# Pairing a minibinder with the strand edge of a thioesterase

This site on a thioesterase from Acidimicrobiales presents a strand edge beside aromatic and aliphatic side chains, with charged residues around them. A binder has to satisfy the strand's backbone hydrogen bonds and cover the nonpolar surface without stranding polar groups away from water.

Target sequence: MAHHAQVRIRYGEVDPQGVVFNAHYLAYIDDVFDNWLRELTPRLEDLGWEIMLKAAFIEWHGPAGVGDVLDVTVEVVRWGTTSLDVEFDLSVGDRQVMTAKVTYVGVTIGEHRPIPPPDEVRAHLSA

Starting 65-residue minibinder: MKFSDEMREQFLKMAEEMAEEASEKLKKFGLYDKDGSPYRVELEAEFDEDENGDDVFKIKITVYR

Computed backbone of the complex, before any changes:
């Protein structure tokens, strides 16, 4: 099931030419996914589970700029035993800005040992 | 769309910043492999064209334990 969110580009996030060309895009997708997870519970940490980046394939088709609102679509496209692949699509209207396929590994808090996702997390992200 | 030389330079700078940021996250969490070396982040970047002839900037990030 795809999740939808919007991110407004703020004046302080653009370069002198009024566009975003920096690591803000990673922050946008991290924030969107974290907010989606926290819709299940605001204290995600109480589940004893957190995600870590394992791999990402990212494509940029063009920048976004001041006044743009990024429409973000997020969907889990693969569940492994301890990992998951999440696809992100960022656009402004019909104009594609960025796409990403990110592989995360679920790990224990503190020790960061790979573990399967809690059933409620899997159910939430699959609804 | 076609990327200008300035846009290409900014995309390459962005790739460097992403590699640094990923490395800093691993250091912050104190993640090391069995021999005491920190986790390694590998980043590959390339310019390409999509099927419409429009420019695309591609990044692949891999984290090794």
């Amino acid at each position: 099931m795809a999740h939808h969110a919007q991110v407004r580009i703020r004046y302080g996030e653009v370069d002198p030419q009024g566009v975003v060309f920096n690591a803000h895009y990673l922050a946008y997708i991290d924030d969107v996914f974290d907010n989606w997870l926290r819709e299940l519970t605001p204290r995600l940490e109480d589940l004893g589970w957190e995600i870590m980046l394992k791999a990402a394939f990212i494509e940029w088709h063009g920048p976004a700029g001041v006044g743009d609102v990024l429409d973000v679509t997020v969907e889990v496209v693969r569940w492994g035993t301890t990992s998951l692949d999440v696809e992100f699509d960022l656009s402004v209207g019909d104009r594609q800005v960025m796409t990403a396929k990110v592989t995360y590994v679920g790990v224990t808090i503190g020790e960061h040992r790979p573990i399967p996702p809690p059933d409620e997390v899997r159910a939430h992200l699959s609804a | 769309m076609k990327f200008s030389d300035e846009m290409r330079e900014q995309f390459l700078k962005m790739a460097e910043e992403m590699a640094e940021e990923a490395s800093e996250k691993l250091k912050k969490f104190g993640l090391y492999d069995k021999d005491g070396s920190p986790y390694r982040v590998e980043l590959e970047a390339e310019f390409d064209e999509d099927e419409n002839g429009d420019d695309v900037f591609k990044i692949k990030i891999t984290v090794y334990r």

The binder's second strand pairs with the edge, where binder F57, I59, I61 and V63 make backbone hydrogen bonds to target W60, I58, A56 and K54, respectively. Its first helix lies across target F21, A23, L26 and W60. All structures and outcomes here are computed, not measured. Each mutant is compared with its parent, the best design up to that point.

## 1. E6W, M18V, F57W and R65F

The mutant combining E6W, M18V, F57W and R65F ranks far worse. In the parent, binder M18 and F57 both rest on target W60, while E6 grazes target Q17 and R65 has no stable partner. The mutant cannot be placed reliably on the target, so no single mutation can be blamed.

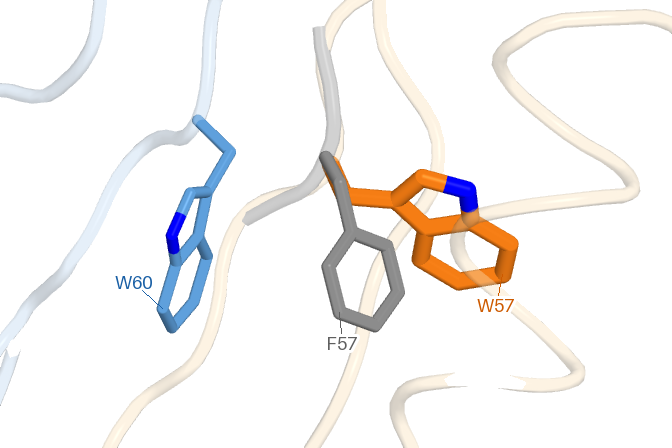
F57W beside target W60, with the old side chain gray, the new one orange and target residues blue. Each close-up shows one of several predicted models, with close polar atoms joined by dashes; a bond that most other predictions lack is treated as absent in the text.

## 2. K60R and I61R

With K60R and I61R, predicted affinity falls. Both strand positions keep their partners, target F57 and A56 respectively, but binder V63 loses contact with target L53. A charge at position 61 may suit this nonpolar stretch poorly, though neither mutation is tested alone.

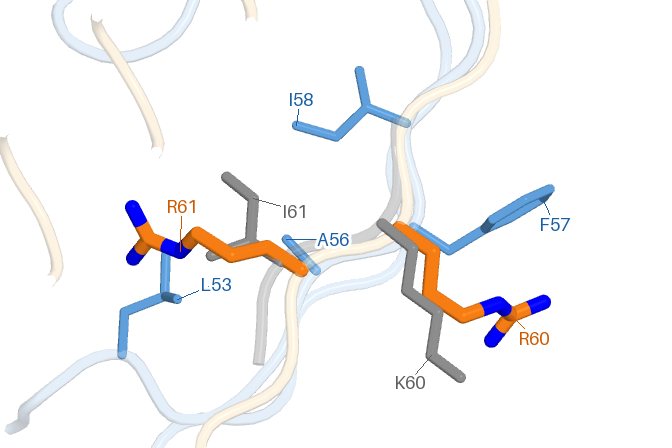
I61R and K60R near target L53, A56, F57 and I58.

## 3. E17Q and I61F

E17Q and I61F leave the ranking about level. Helix position 17 stays at the fringe of the interface. Binder F61 keeps the backbone bond and reaches target L53, but binder V63 loses that same residue, so the changes may cancel.

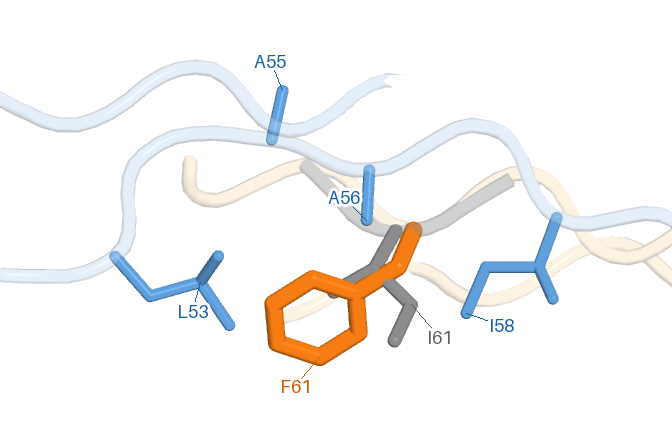
I61F with target L53, A55, A56 and I58.

## 4. D55E and V63T

The pair D55E and V63T is expected to hurt. Binder T63 hydrogen-bonds to the backbone of target L53 and K54 but gives up valine's nonpolar contact with them, plausibly a poor trade. At the strand's other end, position 55 loses its faint contacts and binder V56 leaves target E59, which could also contribute.

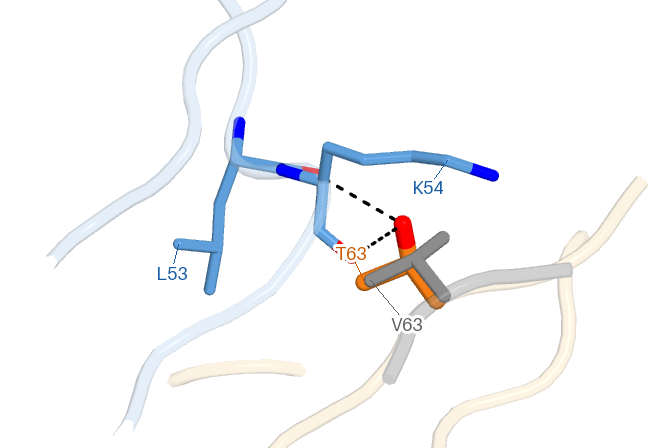
V63T beside target L53 and K54.

## 5. E21L

E21L makes little difference to predicted affinity. Leucine settles against target A23, which the helix's glutamate only brushed. Covering so small a side chain apparently adds little, and the starting design remains the parent.

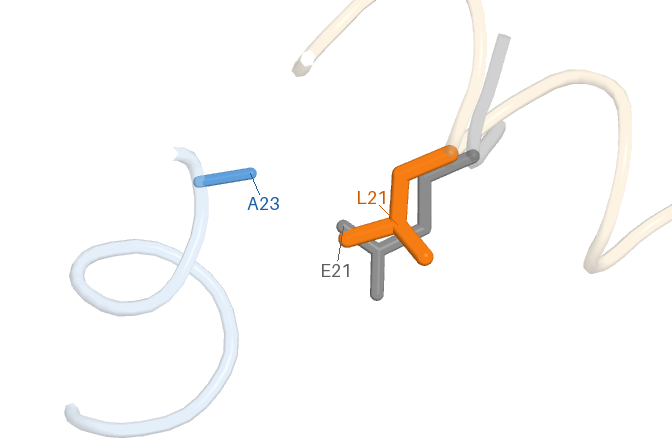
E21L next to target A23.

## 6. L31I and F57T

Predicted affinity is far lower with L31I and F57T. Binder loop position 31 still contacts target M52 and H112. Binder T57 keeps the backbone bond to target W60, but its short side chain no longer lies against the tryptophan, making F57T the likelier cause.

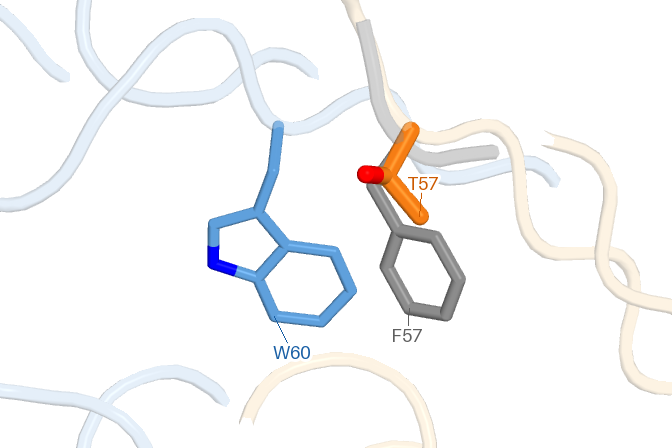
F57T beside target W60.

## 7. F29R and D50Q

The mutant with F29R and D50Q ranks higher and becomes the parent. Where binder F29 only skimmed target H112, arginine reaches from the helix to hydrogen-bond with the backbone of target I51. Binder Y39 also gains contact with target M52, while position 50, on the first strand, stays marginal to target H61. The gain may come from the region around position 29, but D50Q cannot be excluded.

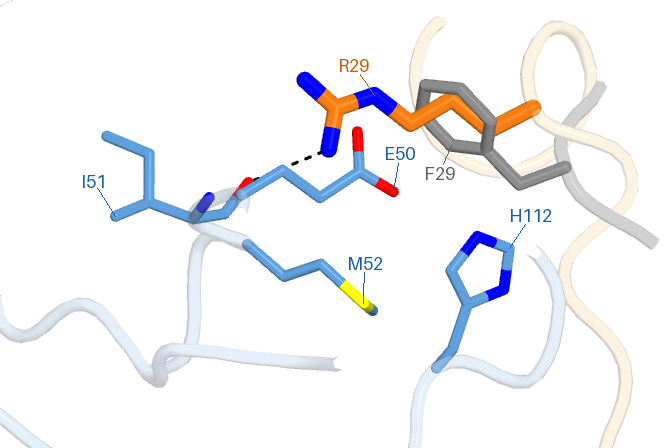
F29R among target E50, I51, M52 and H112.

## 8. M18I

M18I raises predicted affinity and is carried forward. In this parent, the helix's methionine contacts target A23 and L26, and isoleucine keeps both and adds target W60. Binder I59 and I61 also come to rest against target I58 and A56. The branched, less flexible side chain probably helps helix and strand close around the nonpolar patch together.

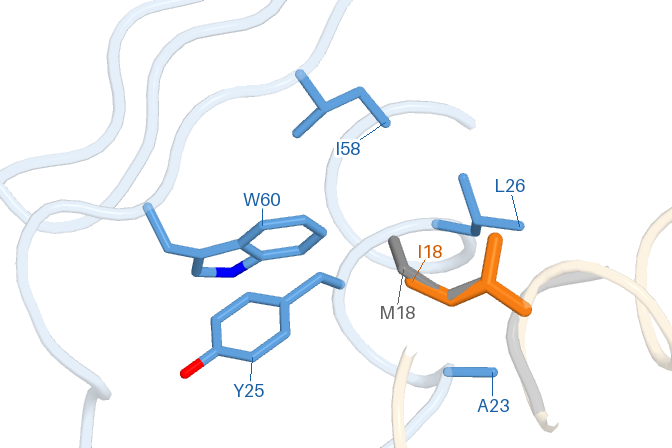
M18I with target A23, Y25, L26, I58 and W60.

## 9. R29E

R29E ranks about the same, and the parent keeps arginine. Glutamate loses the bond to target I51 and only grazes target M52 and H112. Neither that bond nor the positive charge therefore seems essential, and the gain in mutant 7 may owe more to removing phenylalanine, or to D50Q.

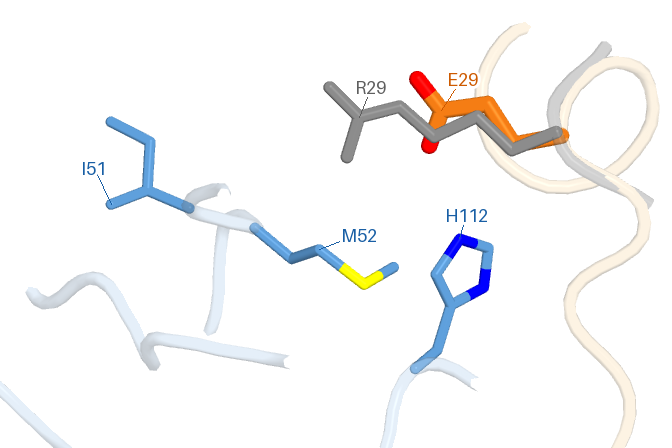
R29E near target I51, M52 and H112.

## 10. F11L and Q50Y

Together, F11L and Q50Y rank lower. Binder Y50 adds hydrogen bonds to target E59 and H61, and binder M1 reaches target P63. However, helix residue L11 loses target G62 while retaining F21 and W60, and binder I59 loses side-chain contact with target I58. Leucine may fill this aromatic corner less well than a ring, although Y50 could carry its own cost.

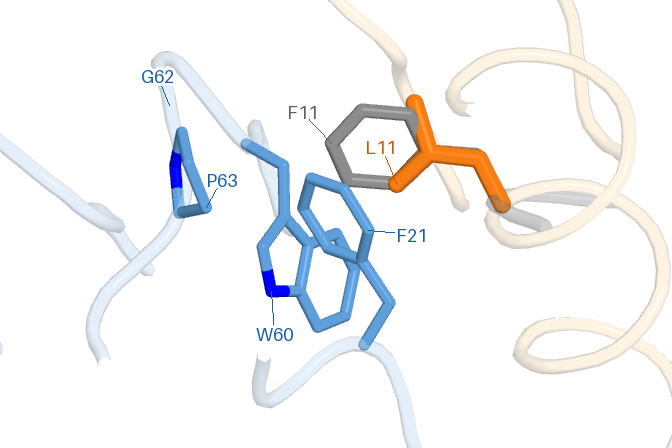
F11L with target F21, W60, G62 and P63.

## 11. K58Q

Predicted affinity holds steady with K58Q, which is not retained. The glutamine stays against target E59, adds a hydrogen bond to it and touches target F57. These additions may merely compensate for removing a positive charge beside a glutamate.

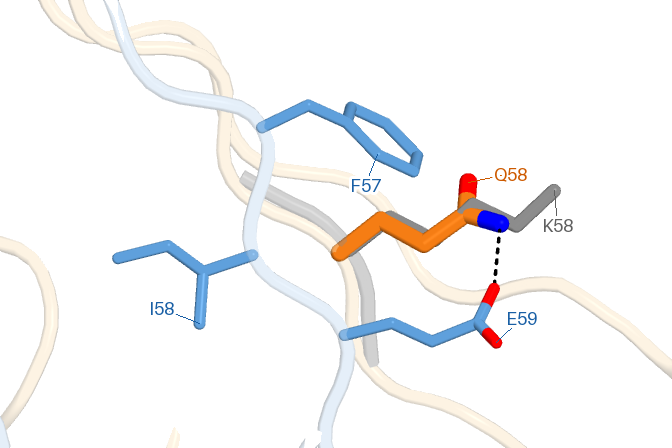
K58Q across from target F57, I58 and E59.

## 12. F57Y

F57Y ranks worse. Tyrosine preserves both the backbone bond and the side-chain contact with target W60, but binder I59 no longer nestles against target I58. The only chemical addition is a hydroxyl, which may be costly to bury or may disturb the neighbouring fit.

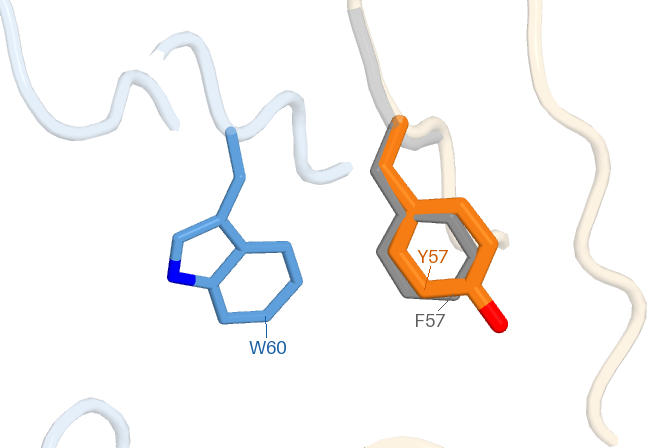
F57Y beside target W60.

## 13. F11Y and K60R

F11Y with K60R brings no clear change in rank, so the parent stands. Binder Y11 retains target F21 and W60, and binder R60 lies on target F57 as lysine did. Tyrosine loses target G62 just as leucine did, suggesting that a ring at position 11 matters more than that contact.

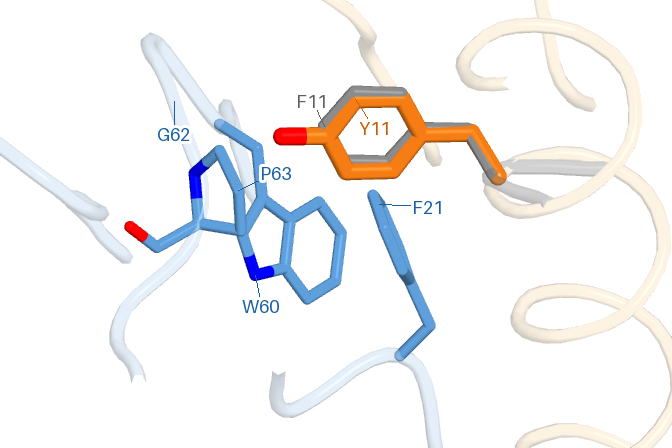
F11Y with target F21, W60, G62 and P63.

## 14. I59Q and K60R

With I59Q and K60R, predicted affinity falls sharply. Binder Q59 keeps the strand pairing but replaces nonpolar contact with target I58 and W60 by a hydrogen bond to W60. Binder R60 now only brushes target A56 and F57. Since K60R is tolerated in mutant 13, the likelier cause is the amide placed in a hydrophobic cluster.

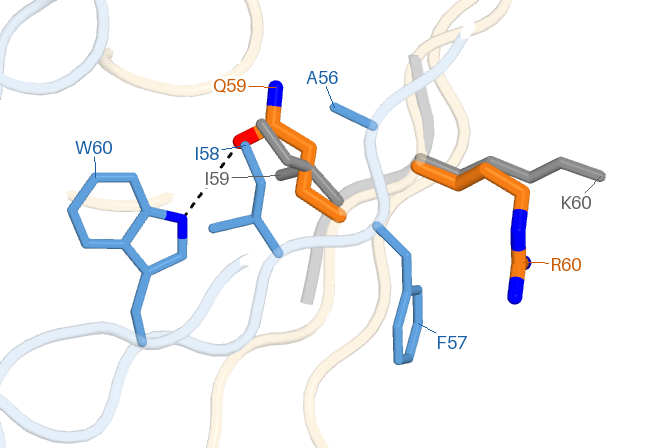
I59Q and K60R along target A56, F57, I58 and W60.

## 15. Q10R and F11Y

The combination of Q10R and F11Y ranks level with the parent and is not kept. Binder R10 turns the helix's hydrogen bond with target D15 into a salt bridge, bonds to target Q17 and stays against target F21. Binder Y11 loses target G62 and binder M7 loses target P63, which may offset any benefit.

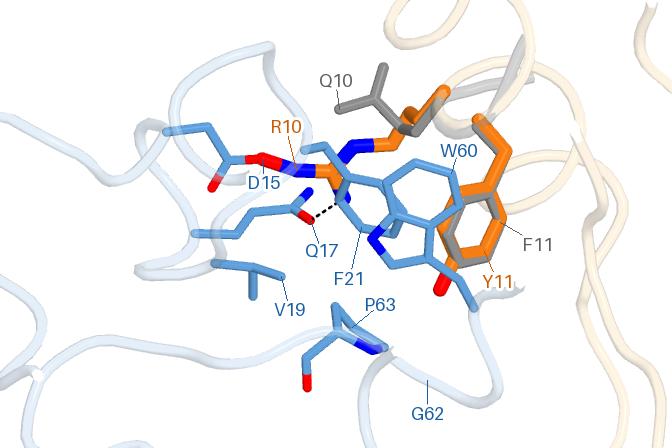
F11Y and Q10R near target D15, Q17, F21, W60, G62 and P63.

## 16. Q10R, K28R, D33S and K60R

The set Q10R, K28R, D33S and K60R is expected to help, and all four are kept. Binder R10 again engages target D15 and Q17, R60 stays on target F57, and positions 28 and 33 have no lasting contacts before or after. Elsewhere, binder E6 bonds to target Q17, while binder E21 and Y39 reach target L26 and M52, respectively. The polar network around R10 is a plausible contributor, but Q10R brings no net gain in mutant 15, so credit belongs to the set.

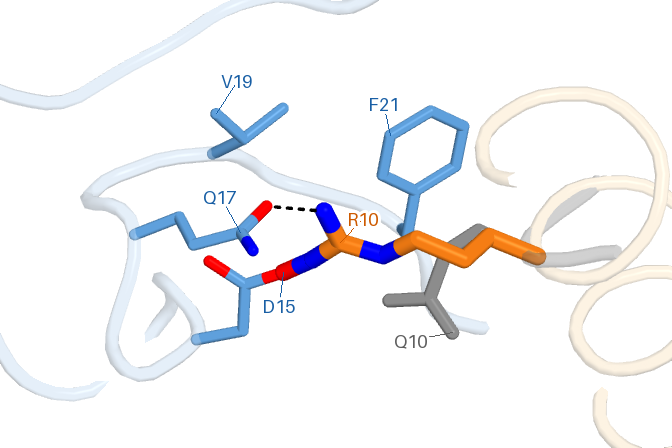
Q10R with target D15, Q17, V19 and F21.

## The resulting design

Mutant 16 is the best overall and ranks far higher than the start. It carries Q10R, M18I, K28R, F29R, D33S, D50Q and K60R, and its interface is predicted with confidence.

Final sequence: MKFSDEMRERFLKMAEEIAEEASEKLKRRGLYSKDGSPYRVELEAEFDEQENGDDVFKIRITVYR

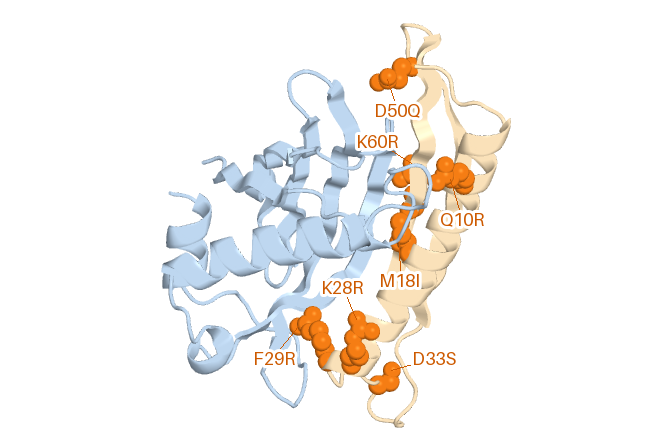
The final complex, with the target pale blue, the binder pale orange and side chains that differ from the start as orange spheres.

## What this target wants from a binder

The predictions favor a strand paired with the target's edge from K54 to W60, and a hydrophobic cluster of binder positions 11, 14, 18, 57 and 59 around target W60. Single mutations support isoleucine over methionine at 18 and phenylalanine over tyrosine at 57. Combined mutants suggest an aromatic ring at 11, isoleucine at 59 and nonpolar side chains at 61 and 63. Binder M14 is never varied.

At the rim, binder R10, K25 and R29 form modelled salt bridges with target D15, D30 and E50, respectively, although position 29 tolerates either charge. The changes to avoid are polar or charged side chains at binder positions 57, 59, 61 and 63. Every mutant containing one ranks lower, even when the backbone pairing survives or a new hydrogen bond forms.